# Reading substitutions in an antibody against Kbp

Target, the potassium binding protein Kbp: MGLFDFVKDAGEKILDAFAGNAHAQGTAIEDSLKKQGIPGADKVKVEVNGDKAVVTGEGLTQEEKEKILVAAGNIKGISSVDDKVVTDAPAANESDYYTVKSGDTLSAISKSVYGDANQYNKIFEANKPMLSHPDKIYPGQKLRIPQ

Starting antibody Fv: VH: EVQLVESGGGLIQPGGSLRLSCVVSGFNINNYLMSWIRQAPGKGLEWVSVISVSGSTDYADSVKGRFTISRDSSQNTLYLQMNSLRAEDTAVYYCARLWLSKEAWGQGTLVTVSS VL: DIQMTQSPSPLSASVGDRVTITCQASQDIGSYLNWYQQKPGKAPKLLIHDTDTLQAGVPSRFSGSGSGTDFTFTISSLQPEDIATYYCQQRYDYPWTFGGGTKVEIK

Folding the sequences together gives this model.
């Protein structure tokens, strides 16, 4: 199931150093996921095809898959992610997603989606460790919004 | 399959009370922001009330103090207790799950407040 | 309360026309604005959330833009099935107010 579109011009700038080399770009994304400490990063392979990241892997939980796909898609230069990850069990408790806009805070997003600004930590935890701090979000970044 | 089914509407005199129910299926009512929205005949949409995932509530000024939103997770049902009803409360009342890409609405129940 | 002023109301256009509906908030609401379509006798249907994000299954001829206080909803090429009333709603702060609606008709 194709996951979704991402804002191409937002995110970590690691692919420009490997322009024209799809294999190196895929490896750069894989290395970034591991460096960030994204759970299950060692179980996936990433192929870059233009501005599309194709993510394959198996032996992941649904949460691990979602965190990996979102972190991969938030790399600058990626406009879509193709989900070819196989989870250990049938998908359950799938998150929704939100693209950060200028001026957003996790508290304001939390009020919009949960009706309560005080639930912002639920969003932070759903996007950790990609997010290192609740205040470190940027326009164009896509976030998991858990149930 | 997600469904929201409202009931409890009807004709009532000014000053009376009604309780609306919205029985939901296909999801756990506690996991989502739930809301009542109303539409007077021939008029636009008016947000009425919300109960957040955490259970906190808020209301439109026009109904504050008269209407109470609540939910019962064991019956997967949202309620709207409407007291001290006025003619201007006449409307179709919609129950809605308000959630990003997973928003869902019921078909509405008509409340008519008339002498 | 945040007032939402929606225009035009009503609107007549021909099939194939570009239709533009605007919504103005009485204060800065960031990008927390939704667009709904409602056909007679039916519940409203969310088309666009958070200014510009289309719901699944919504045709690409629908789009939204704006931020702050000024928002625009566009149908790039009006189709007969687009006859409906359209509403904006802000979700920045309670009460989550709607615009007054724009009834779109084919002339």
């Amino acid at each position: 199931m194709g996951l979704f579109d991402f804002v191409k011009d937002a995110g970590e700038k690691i692919l420009d150093a490997f322009a024209g080399n799809a294999h190196a770009q895929g490896t750069a994304i894989e290395d970034s996921l591991k460096k960030q400490g994204i759970p299950g990063a060692d179980k996936v392979k990433v192929e870059v095809n233009g501005d599309k990241a194709v993510v394959t892997g198996e032996g992941l939980t649904q949460e691990e898959k979602e965190k990996i796909l979102v972190a991969a898609g938030n790399i600058k230069g990626i406009s879509s992610v193709d989900d070819k990850v196989v989870t250990d069990a049938p998908a359950a408790n799938e998150s929704d997603y939100y693209t950060v806009k200028s001026g957003d805070t996790l508290s304001a997003i939390s009020k919009s989606v949960y009706g309560d600004a005080n639930q912002y930590n639920k969003i932070f935890e759903a996007n950790k460790p990609m997010l290192s701090h609740p205040d470190k979000i940027y326009p164009g970044q896509k976030l998991r919004i858990p149930q | 399959e997600v469904q929201l089914v409202e009931s409890g509407g009807g004709l009532i005199q000014p000053g009376g009370s009604l309780r609306l129910s919205c029985v939901v299926s296909g999801f756990n009512i506690n996991n989502y922001l739930m809301s009542w929205i109303r539409q007077a005949p021939g008029k636009g949409l008016e947000w009425v009330s919300v109960i957040s995932v955490s259970g906190s509530t808020d209301y439109a000024d026009s109904v504050k103090g008269r209407f109470t939103i609540s939910r019962d997770s064991s019956q997967n049902t949202l309620y709207l207790q409407m007291n001290s009803l006025r003619a201007e409360d006449t409307a179709v009342y919609y129950c809605a799950r308000l959630w990003l890409s997973k928003e869902a609405w019921g078909q509405g129940t008509l409340v008519t407040v008339s002498s | 309360d945040i007032q939402m002023t929606q225009s035009p109301s009503p609107l007549s256009a021909s099939v194939g026309d570009r239709v533009t509906i605007t919504c103005q908030a009485s204060q800065d609401i960031g990008s927390y604005l939704n667009w709904y379509q409602q056909k007679p006798g039916k519940a409203p249907k969310l088309l666009i959330h958070d200014t510009d994000t289309l719901q699944a299954g919504v045709p690409s001829r629908f789009s939204g833009s704006g931020s702050g206080t000024d928002f625009t909803f566009t149908i790039s090429s009006l189709q007969p099935e687009d006859i409906a009333t359209y509403y904006c709603q802000q979700r920045y702060d309670y009460p989550w107010t709607f615009g007054g609606g724009t009834k779109v008709e084919i002339k």

The site spans a helical stretch (Ala108 to Tyr114), strand residues Asp96 to Tyr98 and Ile145, and loop residues including Glu94, Lys101, Asp104, Gly115 and Gln147. Antibody residues carry H: for the heavy chain or L: for the light, numbered sequentially along each; unprefixed residues are the target's.

All structures and outcomes here come from modelling, with no experiment behind them. Each step modifies the incumbent, the best design so far, and is compared with it.

## Step 1: H:S54R and H:L98I

H:Ser54 in CDR-H2 hydrogen-bonds to Asp116, while H:Leu98 in CDR-H3 grazes Val113. What do arginine and isoleucine do here?

Result: Predicted binding is about the same, and the incumbent stays. H:Arg54 forms a salt bridge with Asp116 and rests against Gln119; H:Ile98 still grazes Val113. Hydrogen bonds from H:Val53 and L:Tyr94 to the target backbone disappear, perhaps offsetting the bridge.

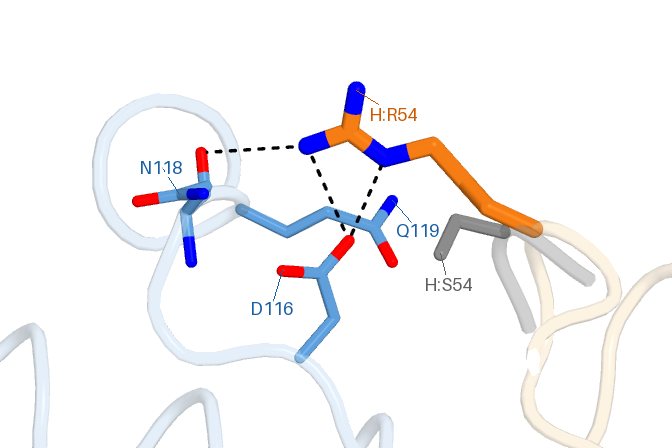
H:S54R beside Asp116, Asn118 and Gln119, with the old side chain gray, the new one orange and target residues blue. Dashes in these pictures mark polar contacts in a single prediction; the text counts only contacts that most of the models share.

## Step 2: H:S101K and L:D93K

H:Ser101 in CDR-H3 hydrogen-bonds to Asp96 through backbone and side chain. L:Asp93 in CDR-L3 forms a salt bridge with Lys111. How does lysine at both positions fare?

Result: The variant ranks far worse, with no reliable placement on the target. L:Lys93 would face a like charge, and H:Lys101 may be too long for serine's bonding geometry. Either could be responsible.

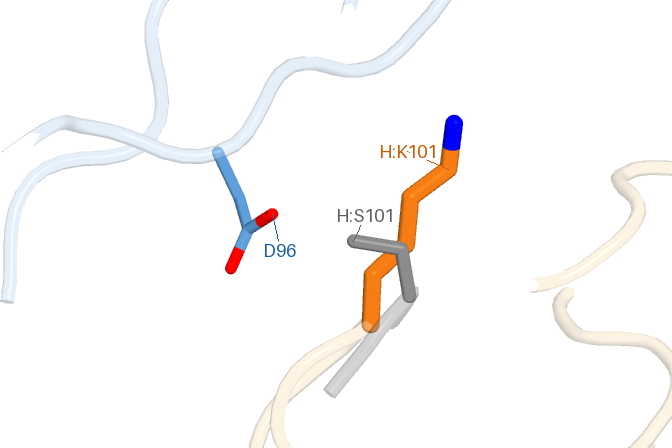
H:S101K beside Asp96.

## Step 3: H:S101A

Alanine removes only the hydroxyl that H:Ser101 offers to Asp96. Does that matter?

Result: The substitution is predicted to be harmful. H:Ala101 keeps no stable contact, even through its backbone, and H:Val53 loses Tyr114. The hydroxyl probably helps hold the loop against Asp96.

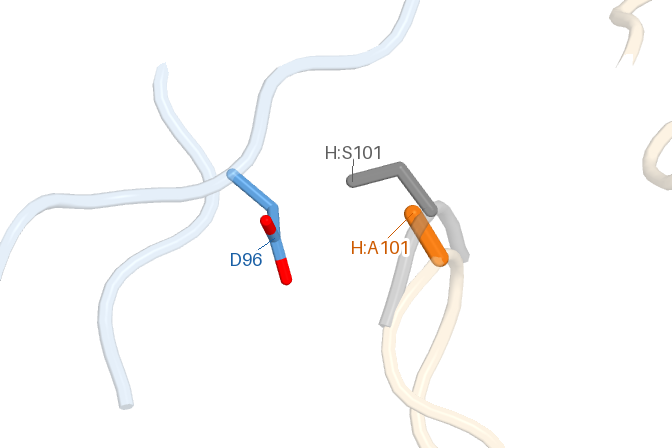
H:S101A beside Asp96.

## Step 4: L:Y94H

L:Tyr94 in CDR-L3 lies against Lys111 and Gly115 and hydrogen-bonds to the Gly115 backbone. What happens with a smaller ring?

Result: Histidine is predicted to be harmless, but does not displace the incumbent. It keeps the packing without the hydrogen bond, which therefore seems dispensable. L:Trp96 gains contact with Ser112 as H:Val53 loses Tyr114.

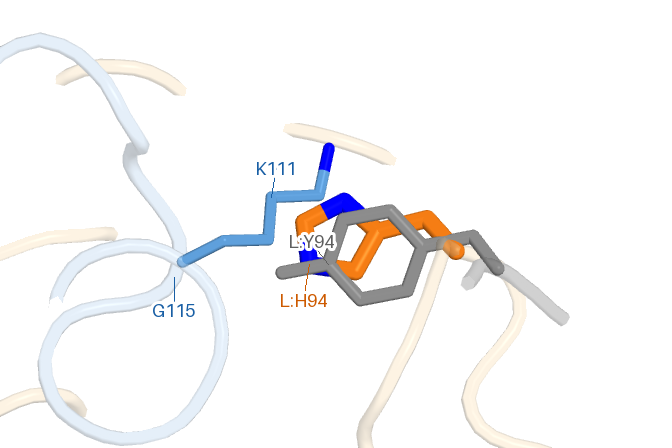
L:Y94H beside Lys111 and Gly115.

## Step 5: H:N31S and L:Y32D

H:Asn31 in CDR-H1 brushes Gln147. L:Tyr32 in CDR-L1 hydrogen-bonds to Asp104 and covers Ala108 and Ser112. How do serine and aspartate compare?

Result: Predicted binding is far weaker, and the complex cannot be modelled with confidence. The light-chain change is the likelier cause, since it removes a ring from the helix and puts negative charge near Asp104, but it is not tested alone.

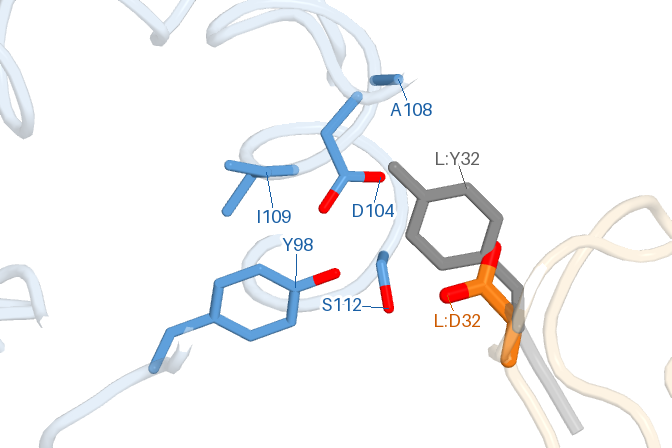
L:Y32D among Tyr98, Asp104, Ala108, Ile109 and Ser112.

## Step 6: H:S101H and L:Y32W

H:Ser101 bonds to Asp96, and L:Tyr32 spans Asp104, Ala108 and Ser112. What follows from enlarging both?

Result: This is expected to be a far weaker binder, with no dependable binding geometry. Losing the serine hydroxyl is already costly, so tryptophan's share of the damage is unknown.

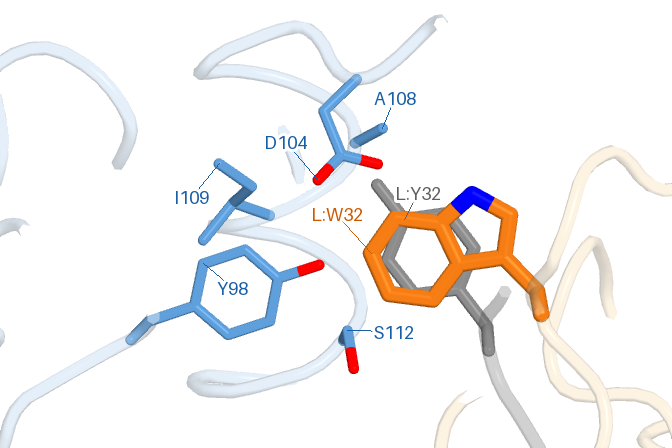
L:Y32W among Tyr98, Asp104, Ala108, Ile109 and Ser112.

## Step 7: L:Y94L

L:Tyr94 contacts Lys111 and Gly115. What does a branched, nonpolar leucine do in its place?

Result: Predicted binding is stronger, and this becomes the incumbent. L:Leu94 only skims Gly115, and H:Ser52 and H:Val53 lose their contacts with Gly115 and Tyr114. However, L:Arg91 gains hydrogen bonds with Ser112. Removing the ring, which histidine did not do, may let CDR-L3 settle differently against the helix.

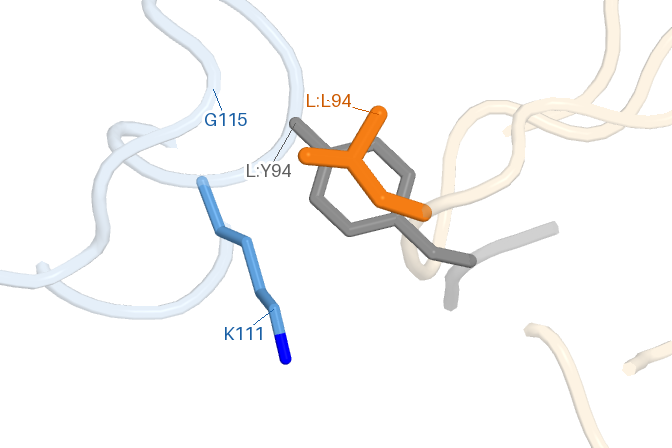
L:Y94L beside Lys111 and Gly115.

## Step 8: H:K102M

H:Lys102 in CDR-H3 hydrogen-bonds to the Glu94 backbone. How does methionine, similarly long but uncharged, compare?

Result: It ranks worse. H:Met102 loses that bond and only brushes Asp96, although H:Trp99 gains contact with Val113. This acidic stretch probably prefers a positively charged hydrogen-bond donor.

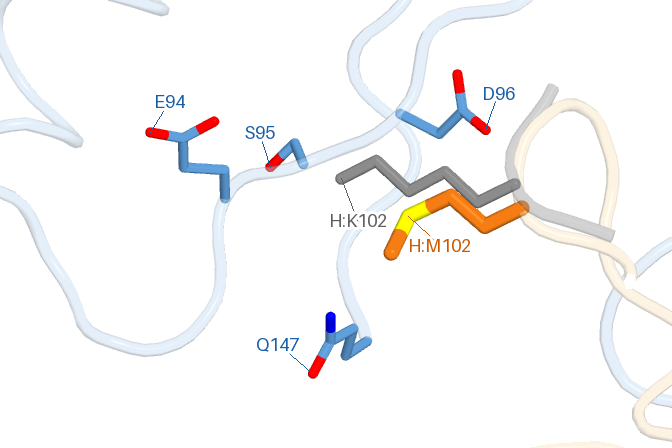
H:K102M beside Glu94, Ser95, Asp96 and Gln147.

## Step 9: H:S101H and L:S31D

H:Ser101 bonds to Asp96, while L:Ser31 in CDR-L1 rests against Lys101. What do histidine and aspartate bring?

Result: The pair is predicted to be very harmful. H:His101 merely grazes Asp96 and Tyr97, and L:Asp31 forms no salt bridge with Lys101. H:Lys102 trades Glu94 for a bridge to Asp96, while H:Trp99 loses its packing on Asp96 and L:Asp50 leaves Tyr98. Losing the serine plausibly unsettles the interface, though aspartate may contribute.

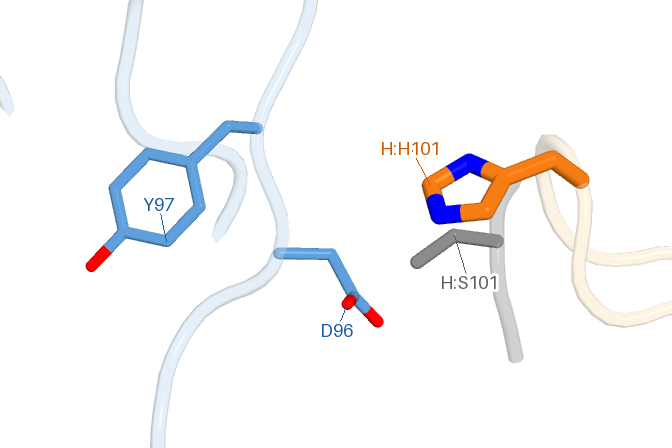
H:S101H beside Asp96 and Tyr97.

## Step 10: H:L33Q and L:D93W

H:Leu33 in CDR-H1 packs against Tyr114, and L:Asp93 pairs with Lys111. How do glutamine and tryptophan fare?

Result: The design ranks far worse, and its position on the target is uncertain. A nonpolar contact turns polar and a salt bridge loses its acid; the two costs cannot be separated.

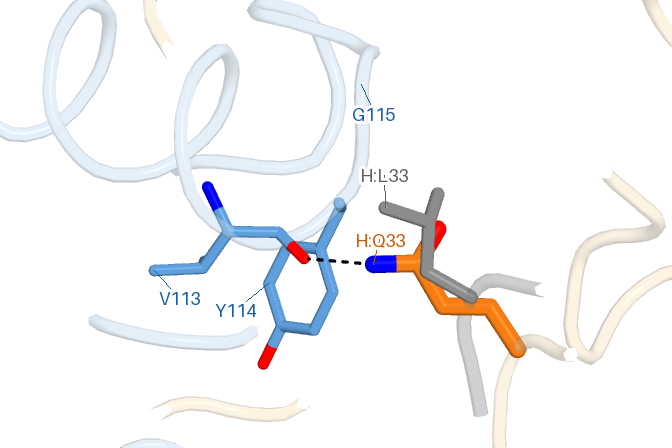
H:L33Q beside Val113, Tyr114 and Gly115.

## Step 11: H:S101K and L:Y32I

H:Ser101 holds Asp96, and L:Tyr32 bonds to Asp104 while covering the helix. What happens with lysine and isoleucine?

Result: Predicted binding is much weaker, with no trustworthy complex. Isoleucine lacks a flat face for the helix, but the serine substitution could explain the result by itself.

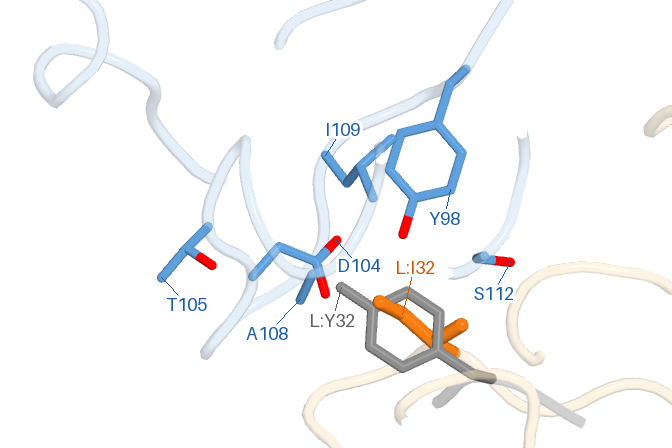
L:Y32I among Tyr98, Asp104, Thr105, Ala108, Ile109 and Ser112.

## Step 12: H:W99F and L:Y32F

H:Trp99 in CDR-H3 now hydrogen-bonds to Asp96 and packs against it, Tyr114 and Ile145 to Gln147. L:Tyr32 bonds to Asp104 and covers Ala108 and Ser112. What does phenylalanine at both positions do?

Result: The variant is expected to be a stronger binder and becomes the incumbent. Both hydrogen bonds go. H:Phe99 exchanges Tyr114 for Val113 and keeps its other packing, while L:Phe32 adds Tyr98 and Ile109. Nonpolar fit seems to outweigh the lost bonds, though neither substitution can be credited alone.

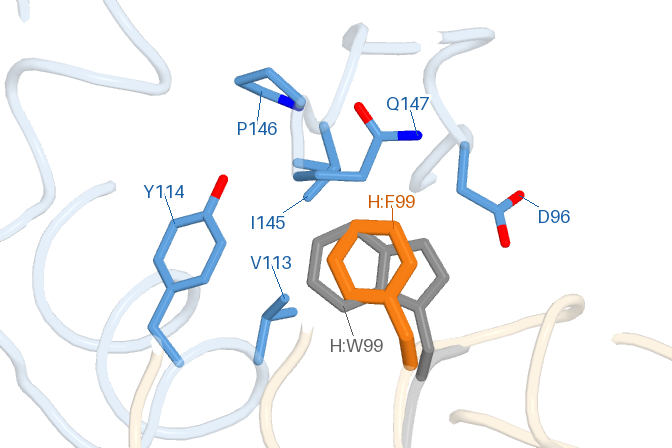
H:W99F among Asp96, Val113, Tyr114, Ile145, Pro146 and Gln147.

## Step 13: H:D58Y and H:F99Y

H:Asp58 in CDR-H2 has no lasting target contact. H:Phe99 sits among Asp96, Val113 and Ile145 to Gln147. How does tyrosine at each compare?

Result: Predicted binding is weaker. H:Tyr58 just reaches Gly115, and H:Tyr99 retains only Asp96. The added hydroxyl at H:99 may fit poorly in this largely nonpolar patch.

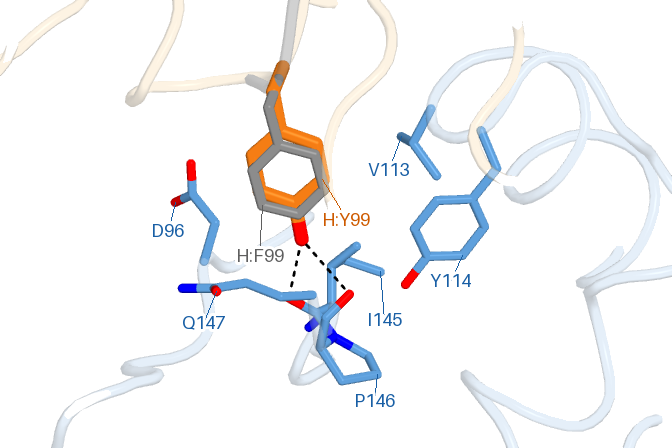
H:F99Y among Asp96, Val113, Tyr114, Ile145, Pro146 and Gln147.

## Step 14: H:N30S and L:G30L

Neither H:Asn30 in CDR-H1 nor L:Gly30 in CDR-L1 makes a stable target contact. What do serine and leucine change?

Result: Together they are predicted to be helpful, and both enter the incumbent. L:Leu30 packs against Gly103, while H:Ser30 stays clear of the target. L:Arg91 loses its bond to the Ser112 backbone but keeps the one made by its own backbone. The added leucine surface is a plausible, unproven source of the gain.

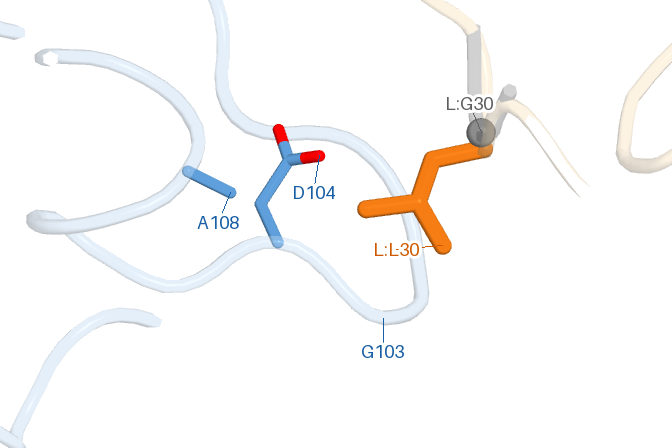
L:G30L beside Gly103, Asp104 and Ala108.

## Step 15: H:L98M and L:T53Q

H:Leu98 grazes Val113, and L:Thr53 in CDR-L2 grazes Lys101. What is the effect of longer side chains?

Result: The variant ranks about level with the incumbent, which stays. Both contacts remain marginal, suggesting that these positions contribute little directly.

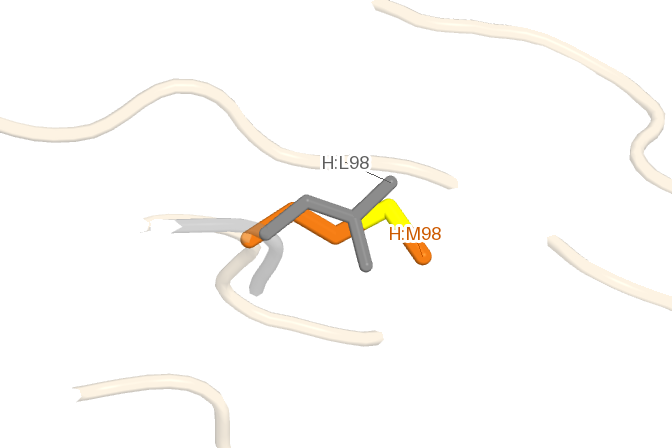
H:L98M, with no target residue near enough to be drawn.

## Step 16: H:L100F and L:R91G

H:Leu100 in CDR-H3 packs against Asp96, Val113 and Ile145. The backbone of L:Arg91 in CDR-L3 bonds to Ser112. How do phenylalanine and glycine fare?

Result: A far weaker binder is expected, and no convincing complex emerges. Phenylalanine may crowd leucine's space, glycine may loosen CDR-L3, or both.

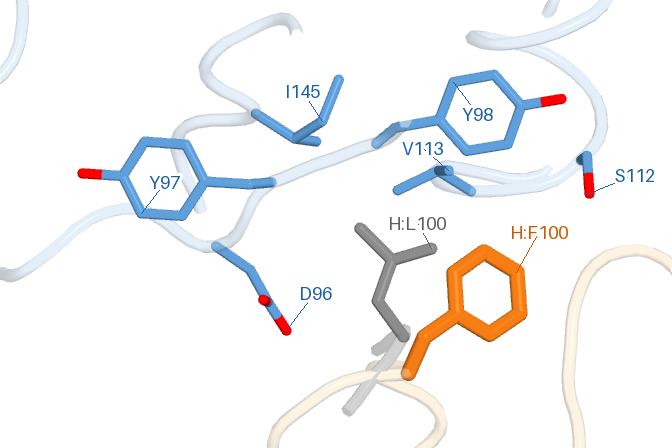
H:L100F laid onto the earlier design's pose, among Asp96, Tyr97, Tyr98, Ser112, Val113 and Ile145.

## Step 17: H:D58Y and L:T53V

H:Asp58 has no consistent partner, and L:Thr53 brushes Lys101. What do tyrosine and valine do?

Result: The pair is predicted to be harmless but brings no gain, so the incumbent stays. H:Tyr58 skims Gly115 and Asp116, and L:Val53 has no stable contact. This tolerance of H:D58Y points toward H:F99Y as the problem in step 13.

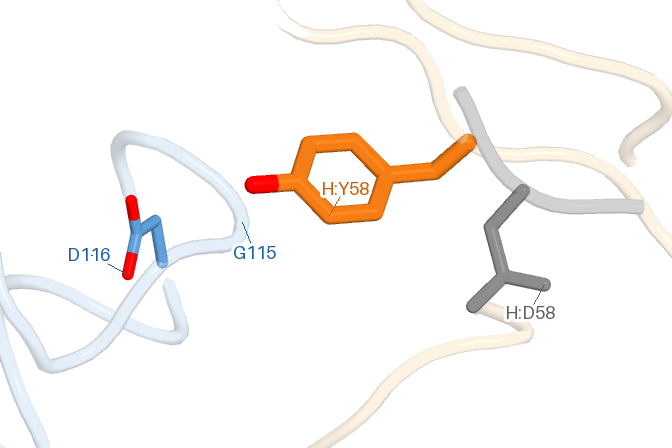
H:D58Y beside Gly115 and Asp116.

## The resulting design

The best design is that of step 14, carrying H:N30S, H:W99F, L:G30L, L:Y32F and L:Y94L. It ranks far better than the start, and its interface is predicted with confidence.

Its sequences: VH: EVQLVESGGGLIQPGGSLRLSCVVSGFNISNYLMSWIRQAPGKGLEWVSVISVSGSTDYADSVKGRFTISRDSSQNTLYLQMNSLRAEDTAVYYCARLFLSKEAWGQGTLVTVSS VL: DIQMTQSPSPLSASVGDRVTITCQASQDILSFLNWYQQKPGKAPKLLIHDTDTLQAGVPSRFSGSGSGTDFTFTISSLQPEDIATYYCQQRYDLPWTFGGGTKVEIK

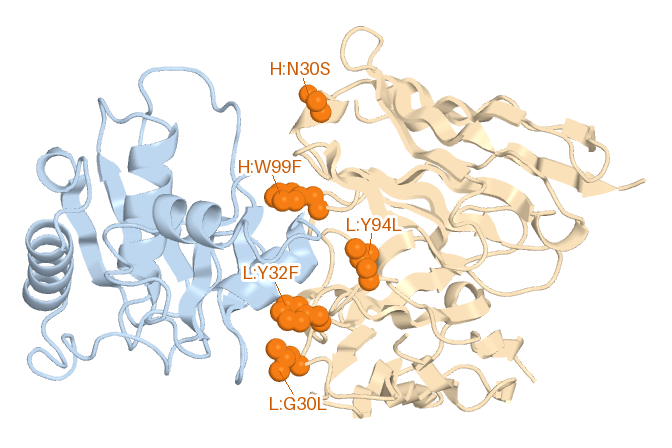
The whole final complex, with the target pale blue, the binder pale orange and side chains that differ from the start as orange spheres.

## What Kbp wants from a binder

The predictions favor nonpolar packing in two places. H:Phe99 and H:Leu100 cover Val113 and Ile145, while L:Phe32 lies across Tyr98, Ala108, Ile109 and Ser112. Leucine at L:30 extends this coverage to Gly103, and leucine is also favored at L:94, apparently indirectly.

Along the acidic stretch, they favor the small hydroxyl of H:Ser101 for Asp96 and the positive H:Lys102 for the Glu94 backbone. The modelled interface also retains L:Asp93 against Lys111, L:Asp50 and L:Asp52 at Lys101, L:Arg91 at Ser112, H:Leu33 on Tyr114 and H:Tyr32 at Gln147.

The predictions argue most consistently against replacing H:Ser101, and also against methionine at H:102. Evidence from paired substitutions alone discourages tyrosine at H:99, aspartate at L:32, extra bulk at H:100 and removing the acid at L:93. The changes tried at H:54, H:98 and L:53, and tyrosine at H:58, offer no predicted gain.